# Reviewing a nanobody interface on a helix-turn-helix DNA binding domain protein

This site on a helix-turn-helix DNA binding domain protein posed a problem of mixed chemistry. A nanobody had to cover nonpolar strand and helix surfaces while accommodating neighboring arginines and acidic residues, whose charges are costly to remove from water.

Target sequence: MATTDDKTATLKPEDCELGSTVWDTRRDVPGVVMGHVGGRVQLRAVAGGKEWDASSLRRLTGREELSLHLAARNDASRSGL

Starting nanobody: QVQLVESGGGLVQPGGSLRLSCAASGFTVSNAYMTWVRQAPGKGPEWIADITRKEAWNRDDSTKGRFTISRDNAKNTLYLQMTSLKPEDTALYYCTALDLGASPGSPFRFYRGPGTQVTVSS

Predicted complex (target, then binder):
Amino acid sequence: MATTDDKTATLKPEDCELGSTVWDTRRDVPGVVMGHVGGRVQLRAVAGGKEWDASSLRRLTGREELSLHLAARNDASRSGL
Amino acid sequence: QVQLVESGGGLVQPGGSLRLSCAASGFTVSNAYMTWVRQAPGKGPEWIADITRKEAWNRDDSTKGRFTISRDNAKNTLYLQMTSLKPEDTALYYCTALDLGASPGSPFRFYRGPGTQVTVSS
Repeated sequence: MATTDDKTATLKPEDCELGSTVWDTRRDVPGVVMGHVGGRVQLRAVAGGKEWDASSLRRLTGREELSLHLAARNDASRSGL
Repeated sequence: QVQLVESGGGLVQPGGSLRLSCAASGFTVSNAYMTWVRQAPGKGPEWIADITRKEAWNRDDSTKGRFTISRDNAKNTLYLQMTSLKPEDTALYYCTALDLGASPGSPFRFYRGPGTQVTVSS
């Protein structure tokens, strides 16, 4: 079975697992799922910050996931944000 | 070489205004998720506002309506316009960036500037 590229696939809020990283397509940024309220997903930026409500969401592509993971690991090794 | 360099801080009286700048080199600000963060002595970091490729938000209740994030793509610079400054706004202000790149497949990179001090003294 061919794997579907999730970059274009819309995620419903109920399909966003807590702690996973998704893409907010309105703001055009990745965010970590922190909760679900009223049909919206609460996201937090990968590097930290306050949560925001998102409802226009997609999965990260495999390339995006790897790139973000590597960027976060490299940032943590520098002992900064 | 990537740099973020903040400027525009200083000593200001309560009620005053300042515009902070965060000049970026080595990446394009319009391809990045960028934030302003402040940190006062003895306190944790406080995310003030962010701007994405598509929109800007002030996310901090204590500065909402007084601080506005913006950017000038031609100057590759992020701004924080601060008005009605209070002693409680005294902090080191720095910018951060998650560079998302202009092209699919571009690697993401995190950057942080050294900050500019804002001191609001009665």

All structures and binding outcomes here were computed, with no experimental measurements behind them. Each step mutated the best design so far, called the reference, and was compared with it. Numbering is sequential along each chain and follows no antibody scheme.

## The charged patch and the nonpolar face

Step 1 combined D50→W and E55→Q in the binder's CDR2. D50 had formed a salt bridge with target R27, and E55 had rested against the same arginine. This form was predicted to perform far worse than the reference. It could not be placed reliably on the target, so crowding by the tryptophan was only a possible explanation.

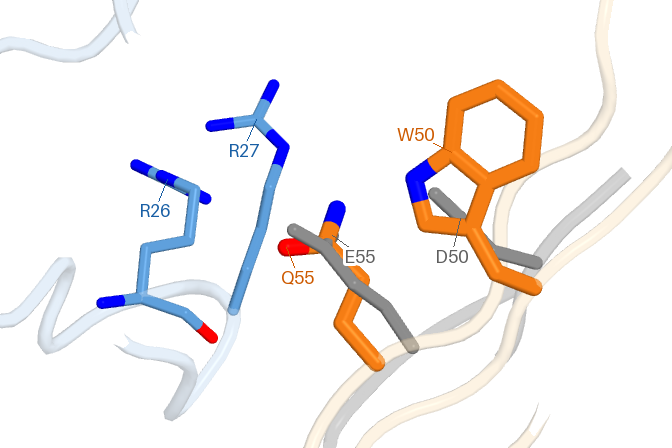
E55→Q and D50→W near target R26 and R27, with old side chains gray, new ones orange and target residues blue. Here and below, any dashes link polar atoms that lie close in one sampled model; the text follows the consensus of the predictions, so the two can differ.

Step 2 made L98→W and P107→H in CDR3, where L98 had contacted target P30 and L68, and P107 had grazed target S67. The pair hurt predicted binding severely. No dependable complex emerged; tryptophan may have been too large, or losing proline may have reshaped the loop.

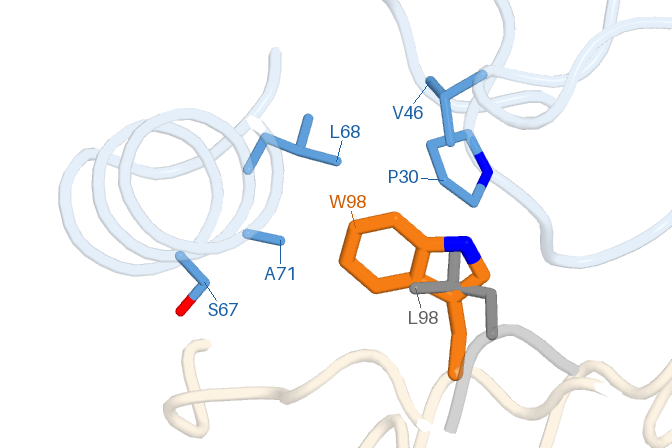
L98→W among target P30, V46, L68 and A71.

Step 3 tried D50→E, at the salt bridge to target R27, and K54→R, which replaced a lysine lying against target D28. The modelled variant looked like a worse binder than the reference. Both new residues kept their predecessors' charges and partners, so the contacts did not explain the decline.

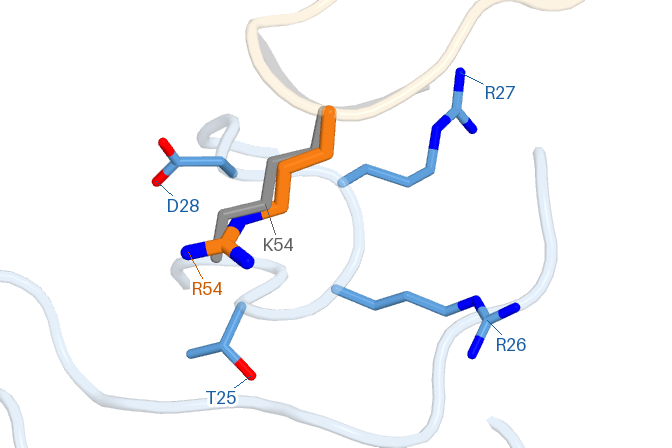
K54→R beside target R26, R27 and D28.

Step 4 paired E55→M with L100→F, replacing residues that had touched target R27 and W23, respectively. This form was predicted to perform better and became the reference. M55 stayed against target R27, while F100 reached both target W23 and P30. Binder W47 added contact with target A47, and binder R59 traded contact with target W52 for a hydrogen bond to the target G48 backbone. Broader nonpolar packing plausibly helped, though neither mutation was tested alone.

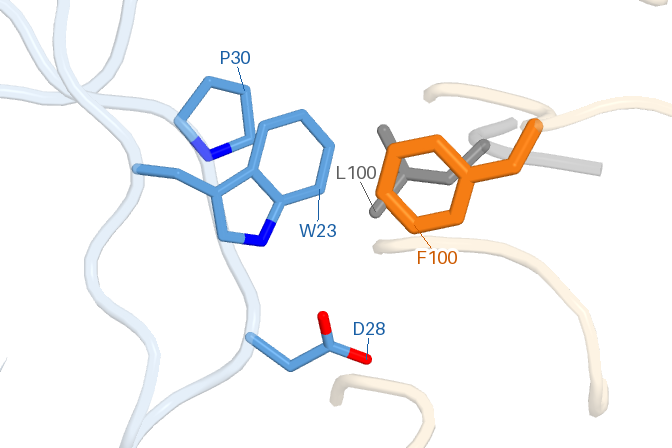
L100→F beside target W23, D28 and P30.

## CDR2 and the edge of the helix

Step 5 introduced M55→N and R59→T. M55 had leaned on target R27, and R59 had hydrogen-bonded to the backbone of target G48 and K50. Computed binding suffered greatly. Neither shorter side chain held a lasting contact, and binder T52 lost its hydrogen bond to the target R27 backbone. Gains elsewhere, including a salt bridge from binder D50 to that arginine, apparently could not compensate.

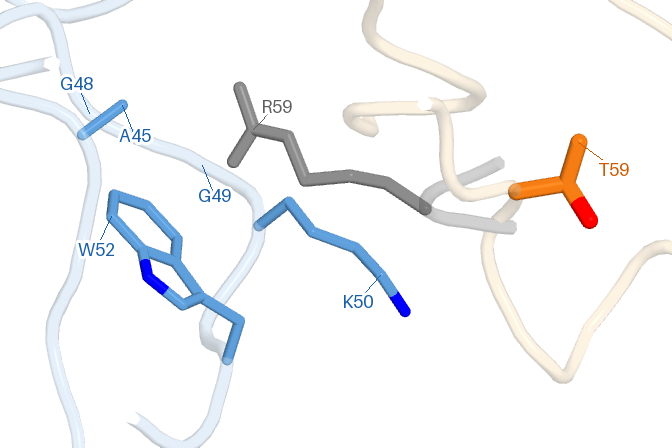
R59→T near target G48, K50 and W52.

Step 6 changed only R109→Y, at a CDR3 position that had brushed target A71. In the prediction, this looked like neither a better nor a worse binder, and the reference stayed. Y109 found no stable partner, suggesting a peripheral position, although binder Y33 and F110 lost some packing.

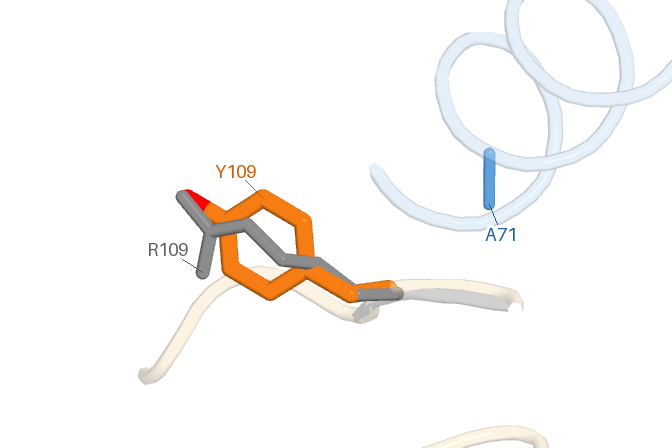
R109→Y near target A71.

Step 7 made R53→N, replacing a CDR2 arginine that had packed and formed a salt bridge with target D28. This form performed better in the calculation and was carried forward. N53 had no persistent contact, but binder W57 gained target V29 and binder R59 regained target W52. The salt bridge may have been worth less than letting the rest of the loop settle.

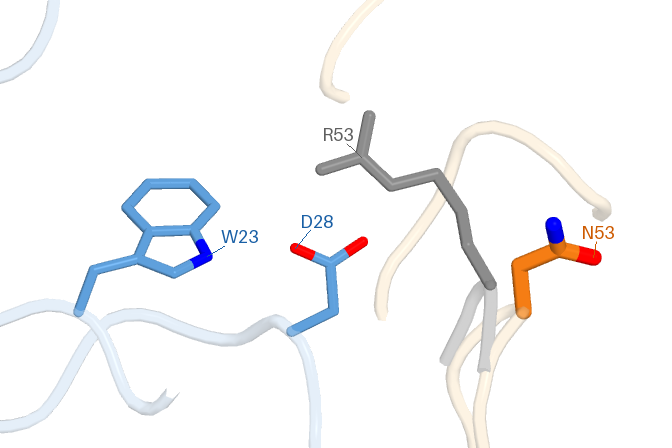
R53→N near target W23 and D28.

Step 8 combined T52→D with G101→N. T52 had touched target R27 and hydrogen-bonded to its backbone, while G101 in CDR3 had no regular partner. The mutations badly hurt predicted binding. No trustworthy pose remained. Aspartate might have been repelled by target D28, or CDR3 might have needed glycine's flexibility.

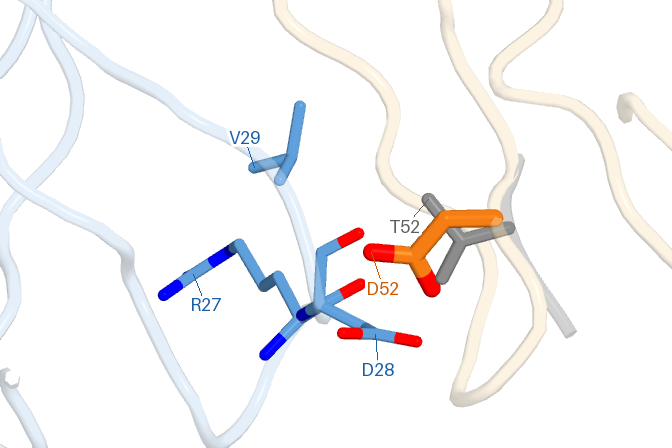
T52→D near target R27, D28 and V29, with the variant laid onto the earlier design's pose.

Step 9 tried M55→E and R109→K, where M55 had covered target R26 and R27, and R109 had skimmed target A71. The modelled variant looked like a weaker binder than the reference. E55 formed a salt bridge with target R27, K109 held no steady contact, and binder F110 lost target L68. The new ion pair may not have repaid the cost of stripping water from glutamate.

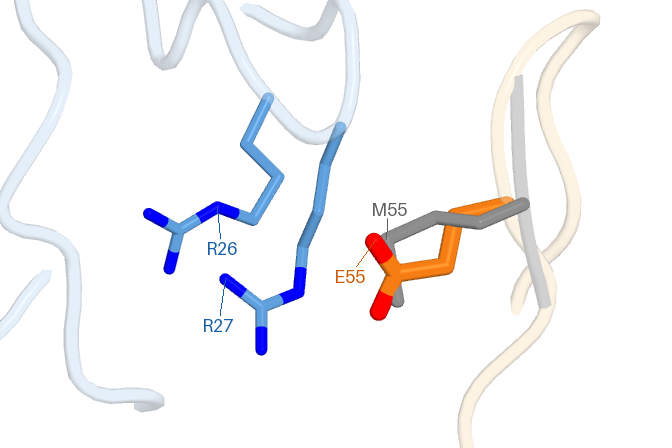
M55→E beside target R26 and R27.

## CDR3 along the helix

Step 10 paired N31→L in CDR1 with R109→I. N31 had made no consistent contact, and R109 only a faint one with target A71. This form was predicted to perform worse than the reference. Neither new residue engaged the target, while binder L98 lost target P30 and L68, and binder T52 lost its packing against target R27. The harm therefore seemed indirect.

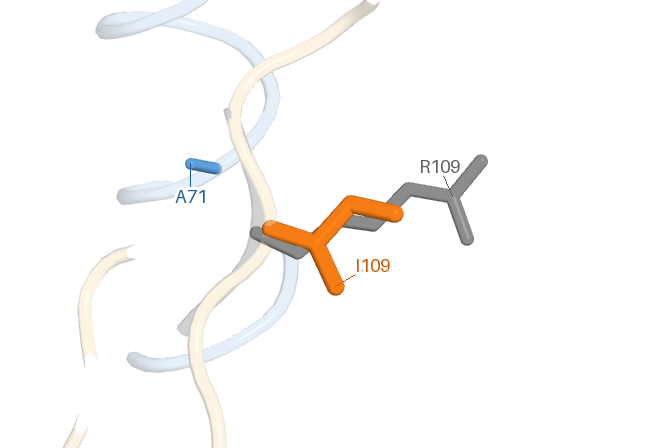
R109→I near target A71.

Step 11 made M55→K and F108→Y. M55 had lain against target R26 and R27. F108 had nestled among target W23, E64, S67 and L68, with its backbone hydrogen-bonded to that serine. Predicted binding fell sharply, and no reliable placement was found. Lysine beside the arginines, a buried tyrosine hydroxyl, or both could have been responsible.

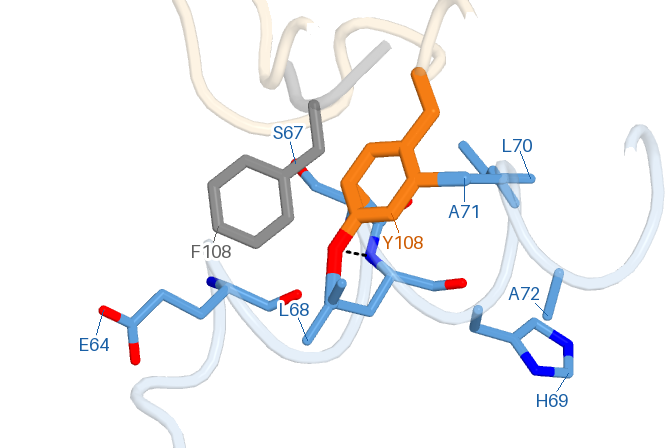
F108→Y beside target E64, S67, L68 and A71.

Step 12 tested F108→T alone, replacing the ring that spanned target W23 and the helix. The variant looked like a far worse binder in the prediction. Its pose was uncertain, but a small polar side chain probably could not fill the ring's space.

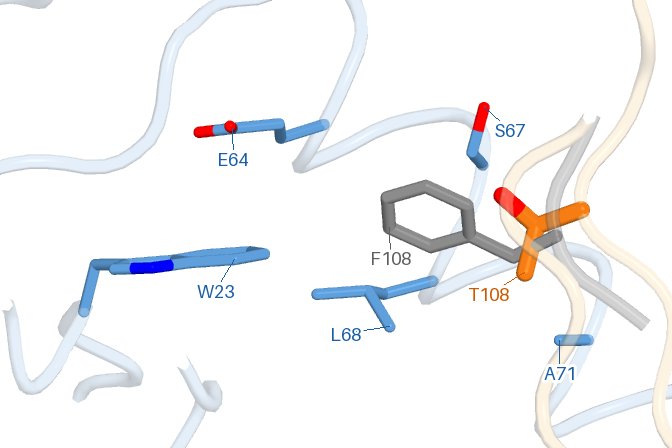
F108→T among target W23, E64, S67 and L68.

Step 13 introduced N31→G and P104→G; N31 had lacked a steady partner, and P104 had just reached target R63. This form was predicted to perform on a par with the reference and was not kept. Contacts were essentially unchanged, suggesting that neither side chain contributed much.

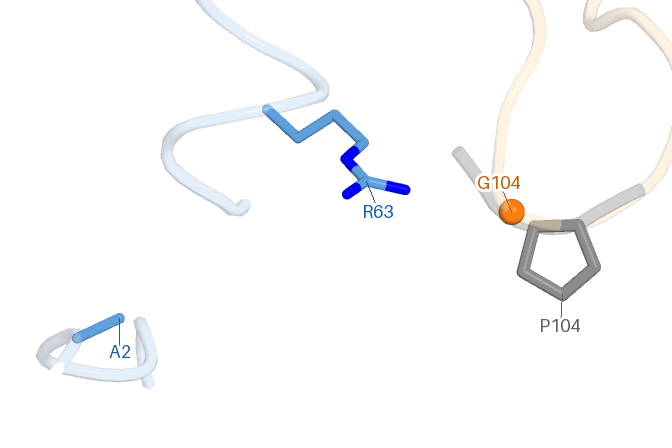
P104→G near target A2 and R63.

Step 14 combined G105→E and R109→A, at positions in glancing contact with target R63 and A71, respectively. The pair helped computed binding and joined the reference. Both new residues remained marginal, but binder S106 gained a hydrogen bond to target S67, and binder P107 packed against that serine. Binder T52 also gained target D28, while binder F100 lost target P30. CDR3 may have seated better along the helix, though the credit could not be divided.

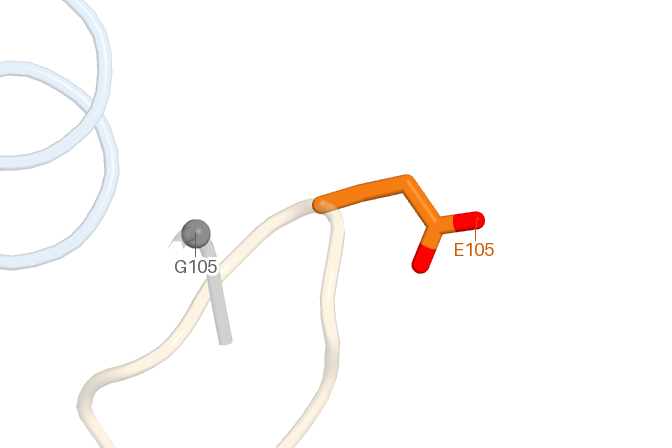
G105→E with the old binder laid onto the new pose and no target residue close enough to draw.

## The strands and the arginine loop

Step 15 made Y33→I and T52→R. Y33 in CDR1 had covered target V29 and A45, while T52 had touched target R27 and D28 and bonded to the arginine's backbone. The modelled variant looked like a far worse binder than the reference. With no credible pose, the lost aromatic ring and the bulkier residue at binder position 52 were both suspects.

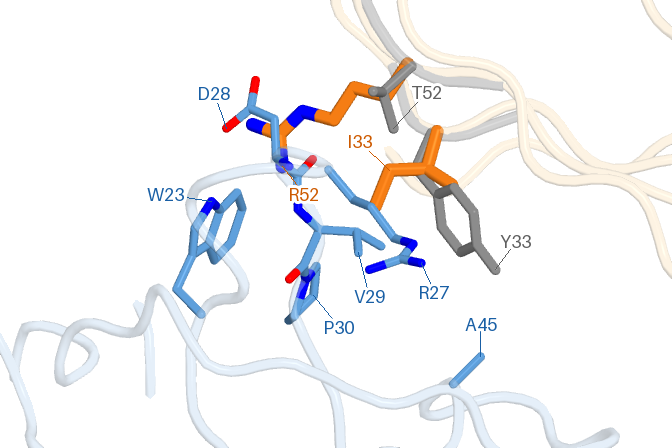
T52→R and Y33→I near target R27, D28, V29 and A45, with the variant laid onto the earlier design's pose.

Step 16 applied M55→E and F100→L, restoring the starting residues where methionine had met target R26 and R27, and phenylalanine had met target W23. This form was predicted to perform worse than the reference. E55 formed salt bridges with both arginines and L100 still touched target W23, but binder S106 and P107 lost target S67. As in step 4, the methionine and phenylalanine pair seemed to support a better overall fit.

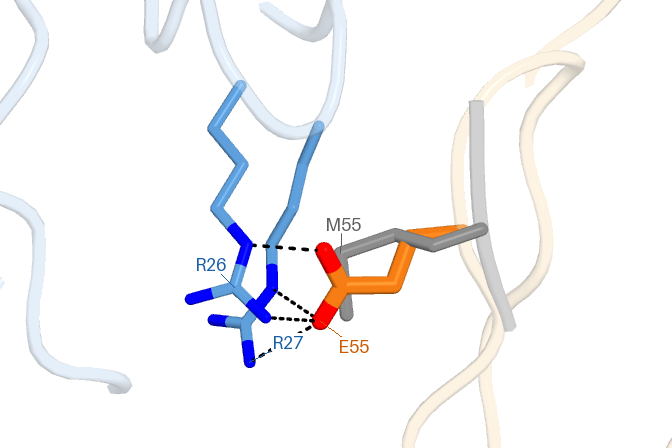
M55→E beside target R26 and R27.

## The whole interface

The best design came from step 14 and carried R53→N, E55→M, L100→F, G105→E and R109→A. It was predicted to bind far better than the starting nanobody, with a confidently modelled interface.

Final sequence: QVQLVESGGGLVQPGGSLRLSCAASGFTVSNAYMTWVRQAPGKGPEWIADITNKMAWNRDDSTKGRFTISRDNAKNTLYLQMTSLKPEDTALYYCTALDFGASPESPFAFYRGPGTQVTVSS

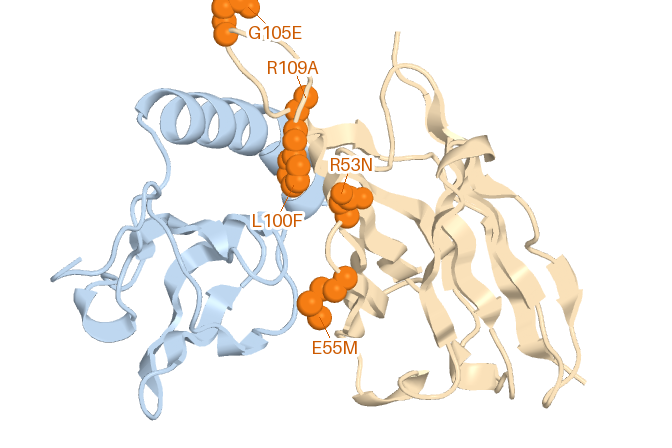
The final complex, with the target pale blue, the binder pale orange and side chains that differ from the start as orange spheres.

The predictions favored a nonpolar CDR3 face, with binder L98, F100, F108 and F110 covering target W23, P30 and the helix, supported by hydrogen bonds to target S67. Phenylalanine at binder position 108 had the most direct support; F110 was never varied.

Around the target's strands and loops, they favored an aromatic binder Y33, a small T52 and a long R59 for bonding to the target backbone, and an uncharged M55 against the arginines. Most of those preferences rested on paired mutations, whereas asparagine over arginine at binder position 53 was isolated.

The predictions argued against shrinking binder F108 and, less certainly, against tryptophan at binder positions 50 or 98 and charge at 52 or 55. Extra salt bridges were a poor guide, and close packing with well-placed hydrogen bonds more often went with better predicted binding.